Engineer: The target is Mini-ribonuclease 3 from Cyanophyceae: MPLEGLLCPTQGLAQYSEQQLRSLSPLALAYIGDAVFELFVRSRLLWPPQQVRTFHRQVVSHVRAEQQAQYLECLQPYLSAAEKDILRRARNAASGRKVRASLRDYRQATALEALLGYLYLTDAQRLIEILSYLPITPEVIPAEATQP

The starting design is a 68-residue minibinder: GLEELFDELLDIDENIDNLTKATAIRKMKRAKSLVKEIKASGNTDASFQARRIFKRFKYKFMDRYIFQ

Predicted structure:
Amino acid sequence: MPLEGLLCPTQGLAQYSEQQLRSLSPLALAYIGDAVFELFVRSRLLWPPQQVRTFHRQVVSHVRAEQQAQYLECLQPYLSAAEKDILRRARNAASGRKVRASLRDYRQATALEALLGYLYLTDAQRLIEILSYLPITPEVIPAEATQP
Amino acid sequence: GLEELFDELLDIDENIDNLTKATAIRKMKRAKSLVKEIKASGNTDASFQARRIFKRFKYKFMDRYIFQ
Repeated sequence: MPLEGLLCPTQGLAQYSEQQLRSLSPLALAYIGDAVFELFVRSRLLWPPQQVRTFHRQVVSHVRAEQQAQYLECLQPYLSAAEKDILRRARNAASGRKVRASLRDYRQATALEALLGYLYLTDAQRLIEILSYLPITPEVIPAEATQP
Repeated sequence: GLEELFDELLDIDENIDNLTKATAIRKMKRAKSLVKEIKASGNTDASFQARRIFKRFKYKFMDRYIFQ
């Protein structure tokens, strides 16, 4: 099912210049990307209908920082140099100490969200392509898990 | 300082799987208080970060203790 009707990410929005985009805080981009990713995950998993508890659990399994960090690692081979630069800037802006494993996951999740927020504002086709690499499918239907 | 407040918020998030329900409820109240303190600092970036950490904690809390 397409993301049609949820948002028109490029519709009506001003095209940002490169200078304008670089002036956006990586954390602000992550704030946008958090919403984009959650909407995508919820929309992808909404059908077939399930109890709200089951639906919520499936969504959480994809949006928790630990999983997003793994998703970002899987995406690395597909990213351009410009996209990797966005990741670097977002990790640097995320606060925290590097001694905790969960903090590393949080920084990586923030970086993924900043990338998605950036692509939401600049390149909807690329956003869809990046999201298509992620194994986000309903698990209640007889279709088997497709993850390698 | 802000660093200590963040460290405590992250600690709460990291340890949710090791808590009893009663303790988790107390930690939820503390997490809300921490977010308020970080917001009161006036640091906009810190406020965004704290809210995002709290949102993720709340999702895990609901999954573990509300929707069970």

How does it sit?

Analyst: It has no reliable placement on the target. All structures and binding outcomes here are computed, not measured.

Engineer: Will the target be bound less tightly after E14D/D45S?

Analyst: No, about equally tightly, by prediction. Shortening an acid in helix 1 and removing one in helix 3 leaves the placement uncertain, with no contacts to compare. The start remains the current lead.

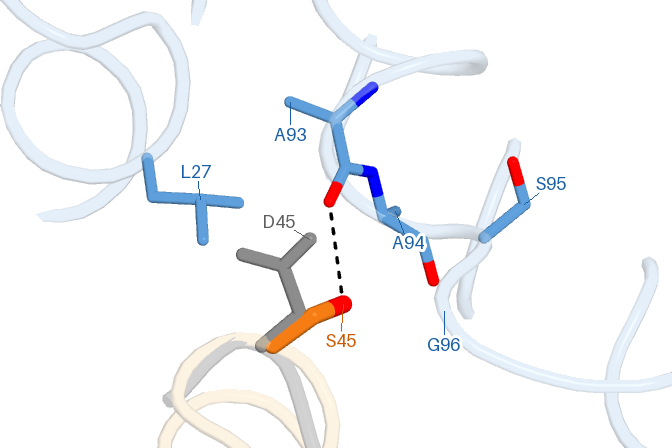
D45S near target L27 and S95, with the old binder laid onto the new pose (old side chain gray, new orange, target residues blue). Throughout, dashed lines are the polar contacts of just the one model drawn; the text goes by what most predictions agree on, which may be fewer bonds.

Engineer: True or false: F6L/F67L would cost some binding.

Analyst: False; predicted binding improves greatly. With both rings replaced by leucines, the binder settles into place. Its loop residue L67 rests against target V52, R53 and H56, while L6 in helix 1 grazes target S95. Smaller hydrophobic groups may fit better, though neither is tested alone. This becomes the current lead.

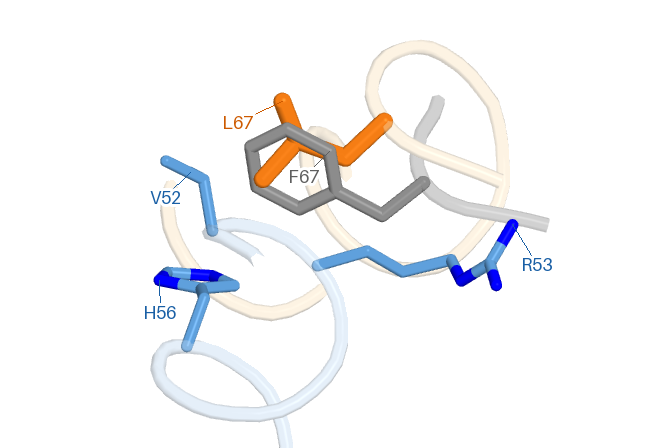
F67L beside target V52, R53 and H56.

Engineer: How does D11E/R52T stack up against the current lead?

Analyst: Far behind in predicted binding. Binder R52, in helix 3, lies against target A30 and Y31, hydrogen-bonds to Y106 and T110, and pairs with E113. Short, neutral threonine hardly reaches that pocket. In helix 1, E11 loses D11's salt bridges to target K98 and R100. Either loss could explain the drop.

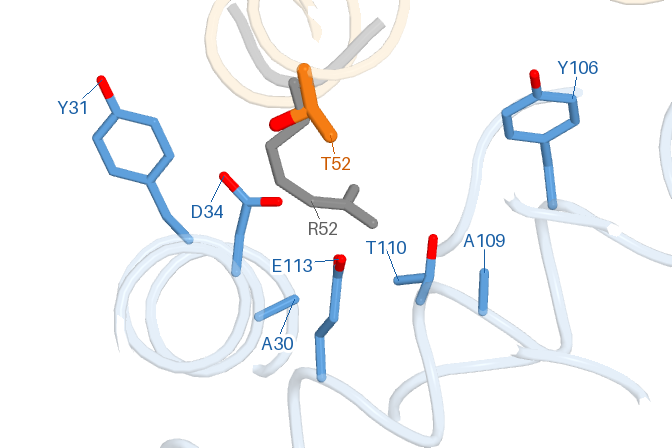
R52T among target A30, Y31, Y106, T110 and E113.

Engineer: Would E4D/F57A tighten or loosen the grip?

Analyst: Tighten it, the model says. In helix 1, D4 gains a salt bridge to target R97 where E4 had no lasting contact. Position 57 in helix 3 has no steady target partner either way. Binder D17 also pairs with target R64, although binder K60 approaches that same positive charge. The added bridges plausibly help, and both substitutions carry forward.

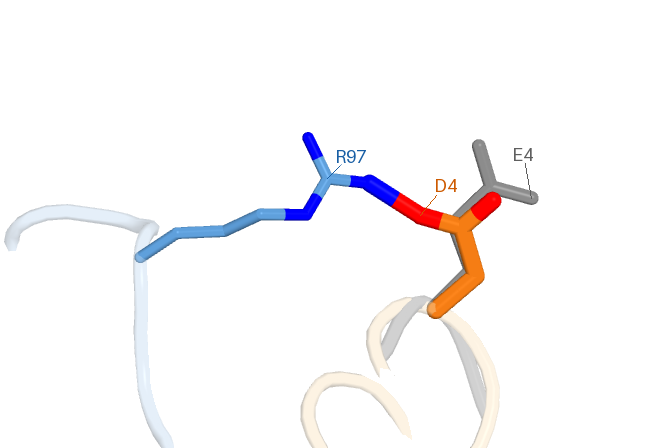
E4D beside target R97.

Engineer: Will binding be weaker after Q49I/R52N?

Analyst: Yes, much weaker in the prediction. In helix 3, Q49 hydrogen-bonds to target S95 and Y106, which an isoleucine side chain cannot do. Asparagine lacks the reach and charge that binder R52 offers target E113. The mutant has no dependable placement.

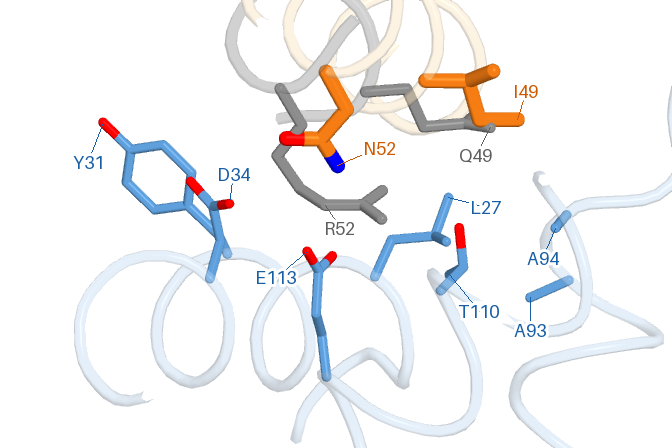
Q49I/R52N near target L27, Y31, T110 and E113.

Engineer: True or false: E14D/K60Q would sacrifice binding.

Analyst: True, a large loss is predicted. Binder D14 keeps the bridge to target R100 and trades E14's packing for a hydrogen bond to target S102. Q60, in helix 3, removes a positive charge near target R64. Those changes look harmless and explain little, though elsewhere binder R52 loses its hydrogen bond to target Y106, and binder L6 and R56 lose some packing.

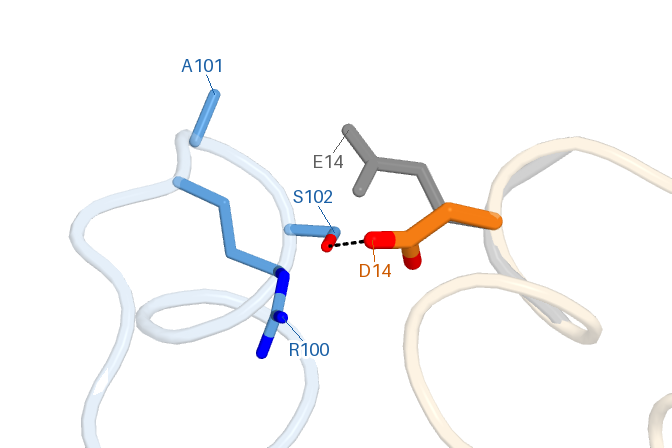
E14D beside target R100, A101 and S102.

Engineer: How does E14L/D63H compare with the current lead?

Analyst: Its modelled binding is far behind. Binder L14 still touches target S102 but cannot form a salt bridge with R100. H63, in helix 3, leans on target R57 and V60 without D63's bridge to R57. Binder D7 also loses its bond to the target's R97 backbone. Packing apparently fails to replace these polar contacts.

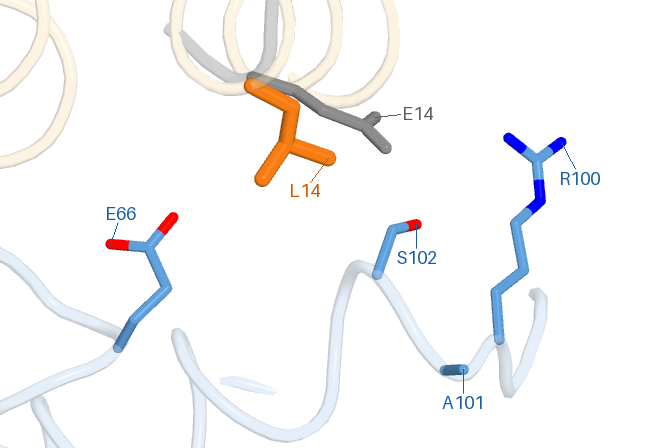
E14L near target E66, R100 and S102.

Engineer: Would L6F/D7N strengthen or loosen the hold?

Analyst: Loosen it sharply, by prediction, leaving no trustworthy pose. In helix 1, D7 pairs with target R97 and R100, an attraction neutral asparagine gives up. Binder L6, which rests on target S95, reverts to the bulkier starting ring. Lost charge, added bulk or both may be responsible.

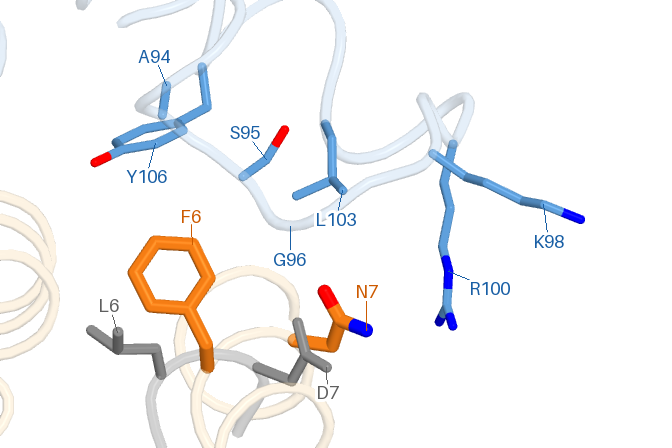
L6F/D7N near target S95, K98, R100 and Y106.

Engineer: Will the target be held less tightly after F48Q/K55Y?

Analyst: Yes, far less tightly in the model, and the placement becomes uncertain. In helix 3, F48 covers target L27, A28 and Y31, while K55 bridges to target D34 and E38. Polar glutamine probably suits the hydrophobic patch poorly, and tyrosine offers the acids no positive charge.

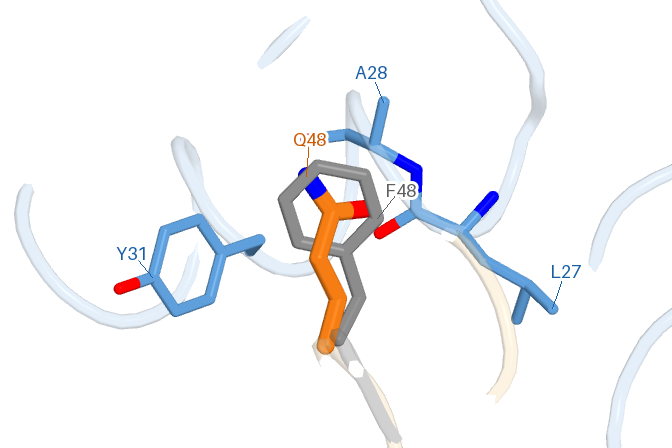
F48Q laid onto the earlier design's pose, beside target L27, A28 and Y31.

Engineer: True or false: F48L/K55R would cost binding.

Analyst: True, predicted binding falls, though less steeply. Binder L48 keeps target A28 and Y31 but loses L27. Binder R55 retains both salt bridges but not lysine's packing against target D34. Preserving hydrophobicity and charge seems to limit the damage.

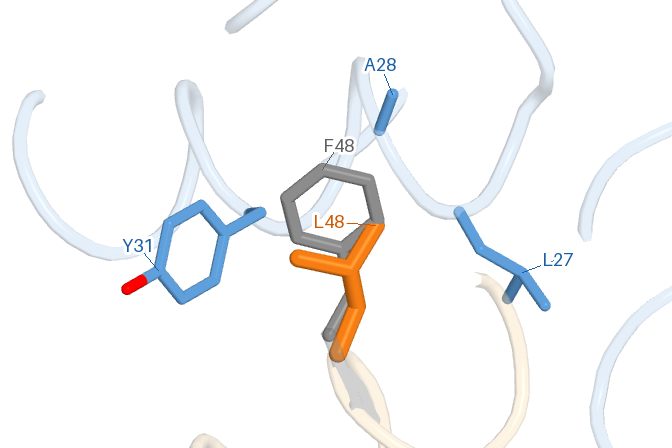
F48L beside target L27, A28 and Y31.

Engineer: Where does Q49V/L67D stand against the current lead?

Analyst: Far behind on computed binding, with no settled pose. Valine cannot supply Q49's side-chain hydrogen bonds to target S95 and Y106. Aspartate removes the hydrophobic surface that binder L67 lays against target R53 and H56. A nearby arginine evidently does not guarantee that an acid will help.

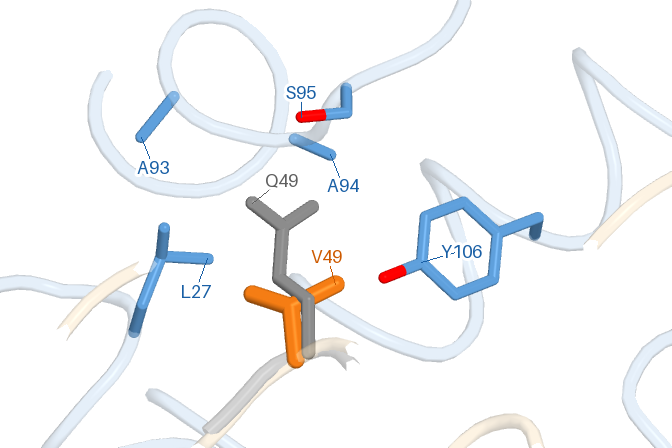
Q49V laid onto the earlier design's pose, near target L27, S95 and Y106.

Engineer: Would D45Y/D63Y tighten or loosen the grip?

Analyst: It is expected to loosen greatly. Binder D45 hydrogen-bonds to target S25 and touches L27, while binder D63 pairs with target R57. Large neutral rings may crowd these sites as well as remove charge, but the mutant's position is too uncertain to tell.

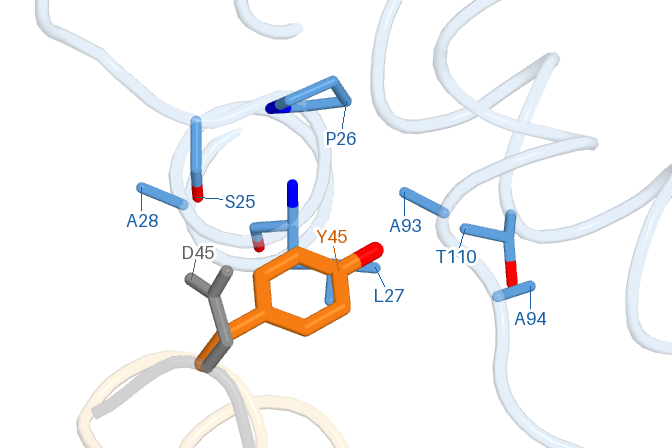
D45Y laid onto the earlier design's pose, near target S25, P26 and L27.

Engineer: Will D7Q/R56T leave the target less tightly bound?

Analyst: Yes, predicted binding is much weaker. Binder R56, in helix 3, hydrogen-bonds to target Q68 and the V63 backbone and pairs with E113; threonine only brushes target R64. Binder Q7 hydrogen-bonds to target R100 but loses D7's salt bridges. The binder shifts, its E3 and D4 leave target R97, and its D13 nears the like-charged target E66.

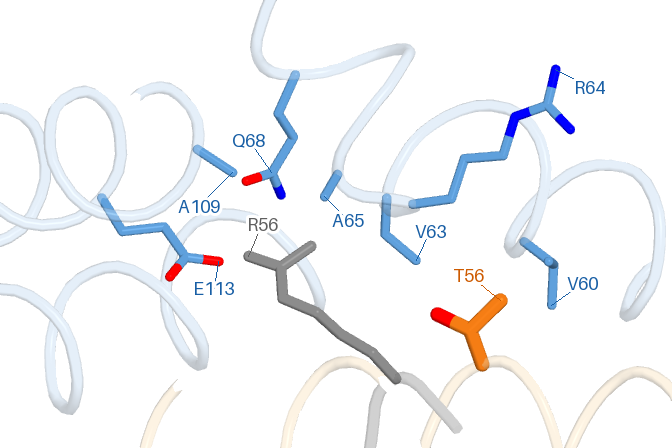
R56T among target V63, R64, Q68 and E113.

Engineer: True or false: E14N/D17E would give up some binding.

Analyst: False; it gains binding in the model. Binder N14 drops the bridge to target R100 and hydrogen-bonds to S102 while still nestling against it. The longer loop residue E17 keeps the bridge to target R64, and binder R56 moves its packing from target A65 to R64. Binder D14 also bonded to S102 in a mutant that fared badly, so these contacts don't clearly explain the gain. Both substitutions join the current lead.

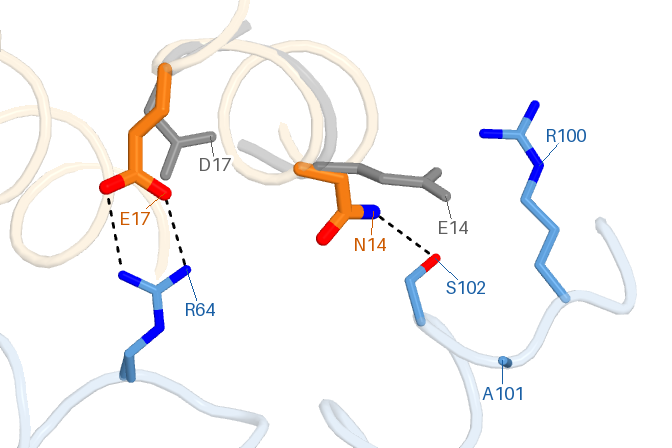
E14N/D17E near target R64, R100 and S102.

Engineer: How does K55H/R56L measure up to that lead?

Analyst: Far behind in expected binding, without a credible placement. Mostly neutral histidine and nonpolar leucine remove the charges facing target D34, E38 and E113. Leucine also cannot reproduce R56's hydrogen bonds. This acidic surface probably needs long, positive partners.

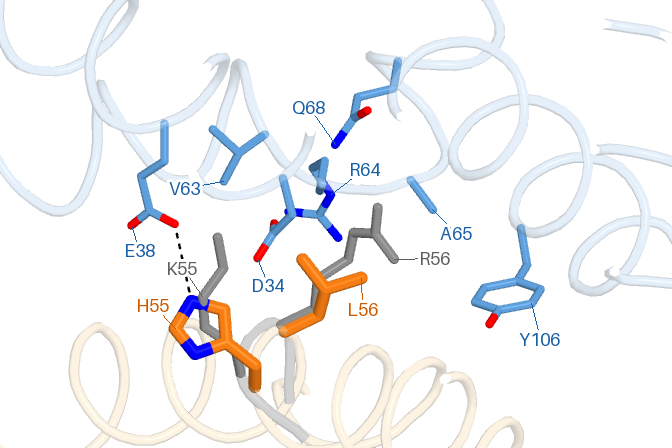
K55H/R56L near target D34, E38, V63 and Q68.

Engineer: Would K55R/D63Y make the hold tighter or looser?

Analyst: Much looser, as predicted. Binder R55 keeps the bridges to target D34 and E38, and Y63 touches target V60 as well as R57, so the local contacts explain little. Elsewhere, binder R56, M62 and L67 lose packing against target R64, H56 and R53 respectively. The larger side chains may disturb their neighbours' fit.

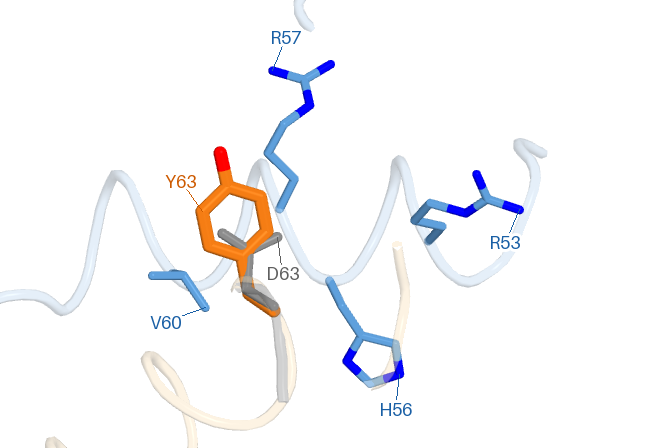
D63Y beside target R53, H56, R57 and V60.

Engineer: Which design is best overall?

Analyst: The one carrying E4D/F6L/E14N/D17E/F57A/F67L, with a confidently modelled interface and predicted binding far above the start: GLEDLLDELLDIDNNIENLTKATAIRKMKRAKSLVKEIKASGNTDASFQARRIFKRAKYKFMDRYILQ

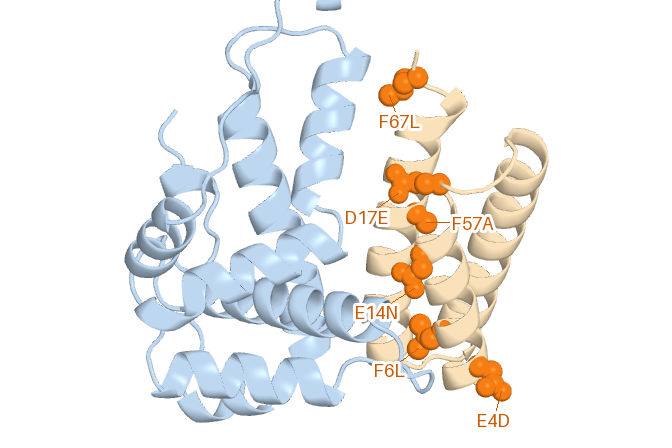
The final complex, with the target pale blue, the binder pale orange and side chains that differ from the start as orange spheres.

Engineer: What does this target want from a binder?

Analyst: The predictions favor an interface centred on helix 3. That means aromatic F48 over target L27, A28 and Y31, and hydrogen bonds from binder D45 to target S25 and from binder Q49 to target S95 and Y106. Long, positive R52, K55 and R56 meet target D34, E38 and E113. Binder Y59, never varied, bonds to target E38 and R42, while compact, acidic D63 and hydrophobic L67 cover target R53, H56 and R57.

In helix 1, they favor aspartates at 4, 7 and 11 toward the target's basic R97 to R100 loop, leucine at 6 and asparagine at 14, followed by an acid at 17 for target R64.

They disfavor neutralizing the central positive residues, making 48 polar or 49 nonpolar, and placing bulky rings at 6, 45 or 63. Because the substitutions come in pairs, each single-position preference remains an inference.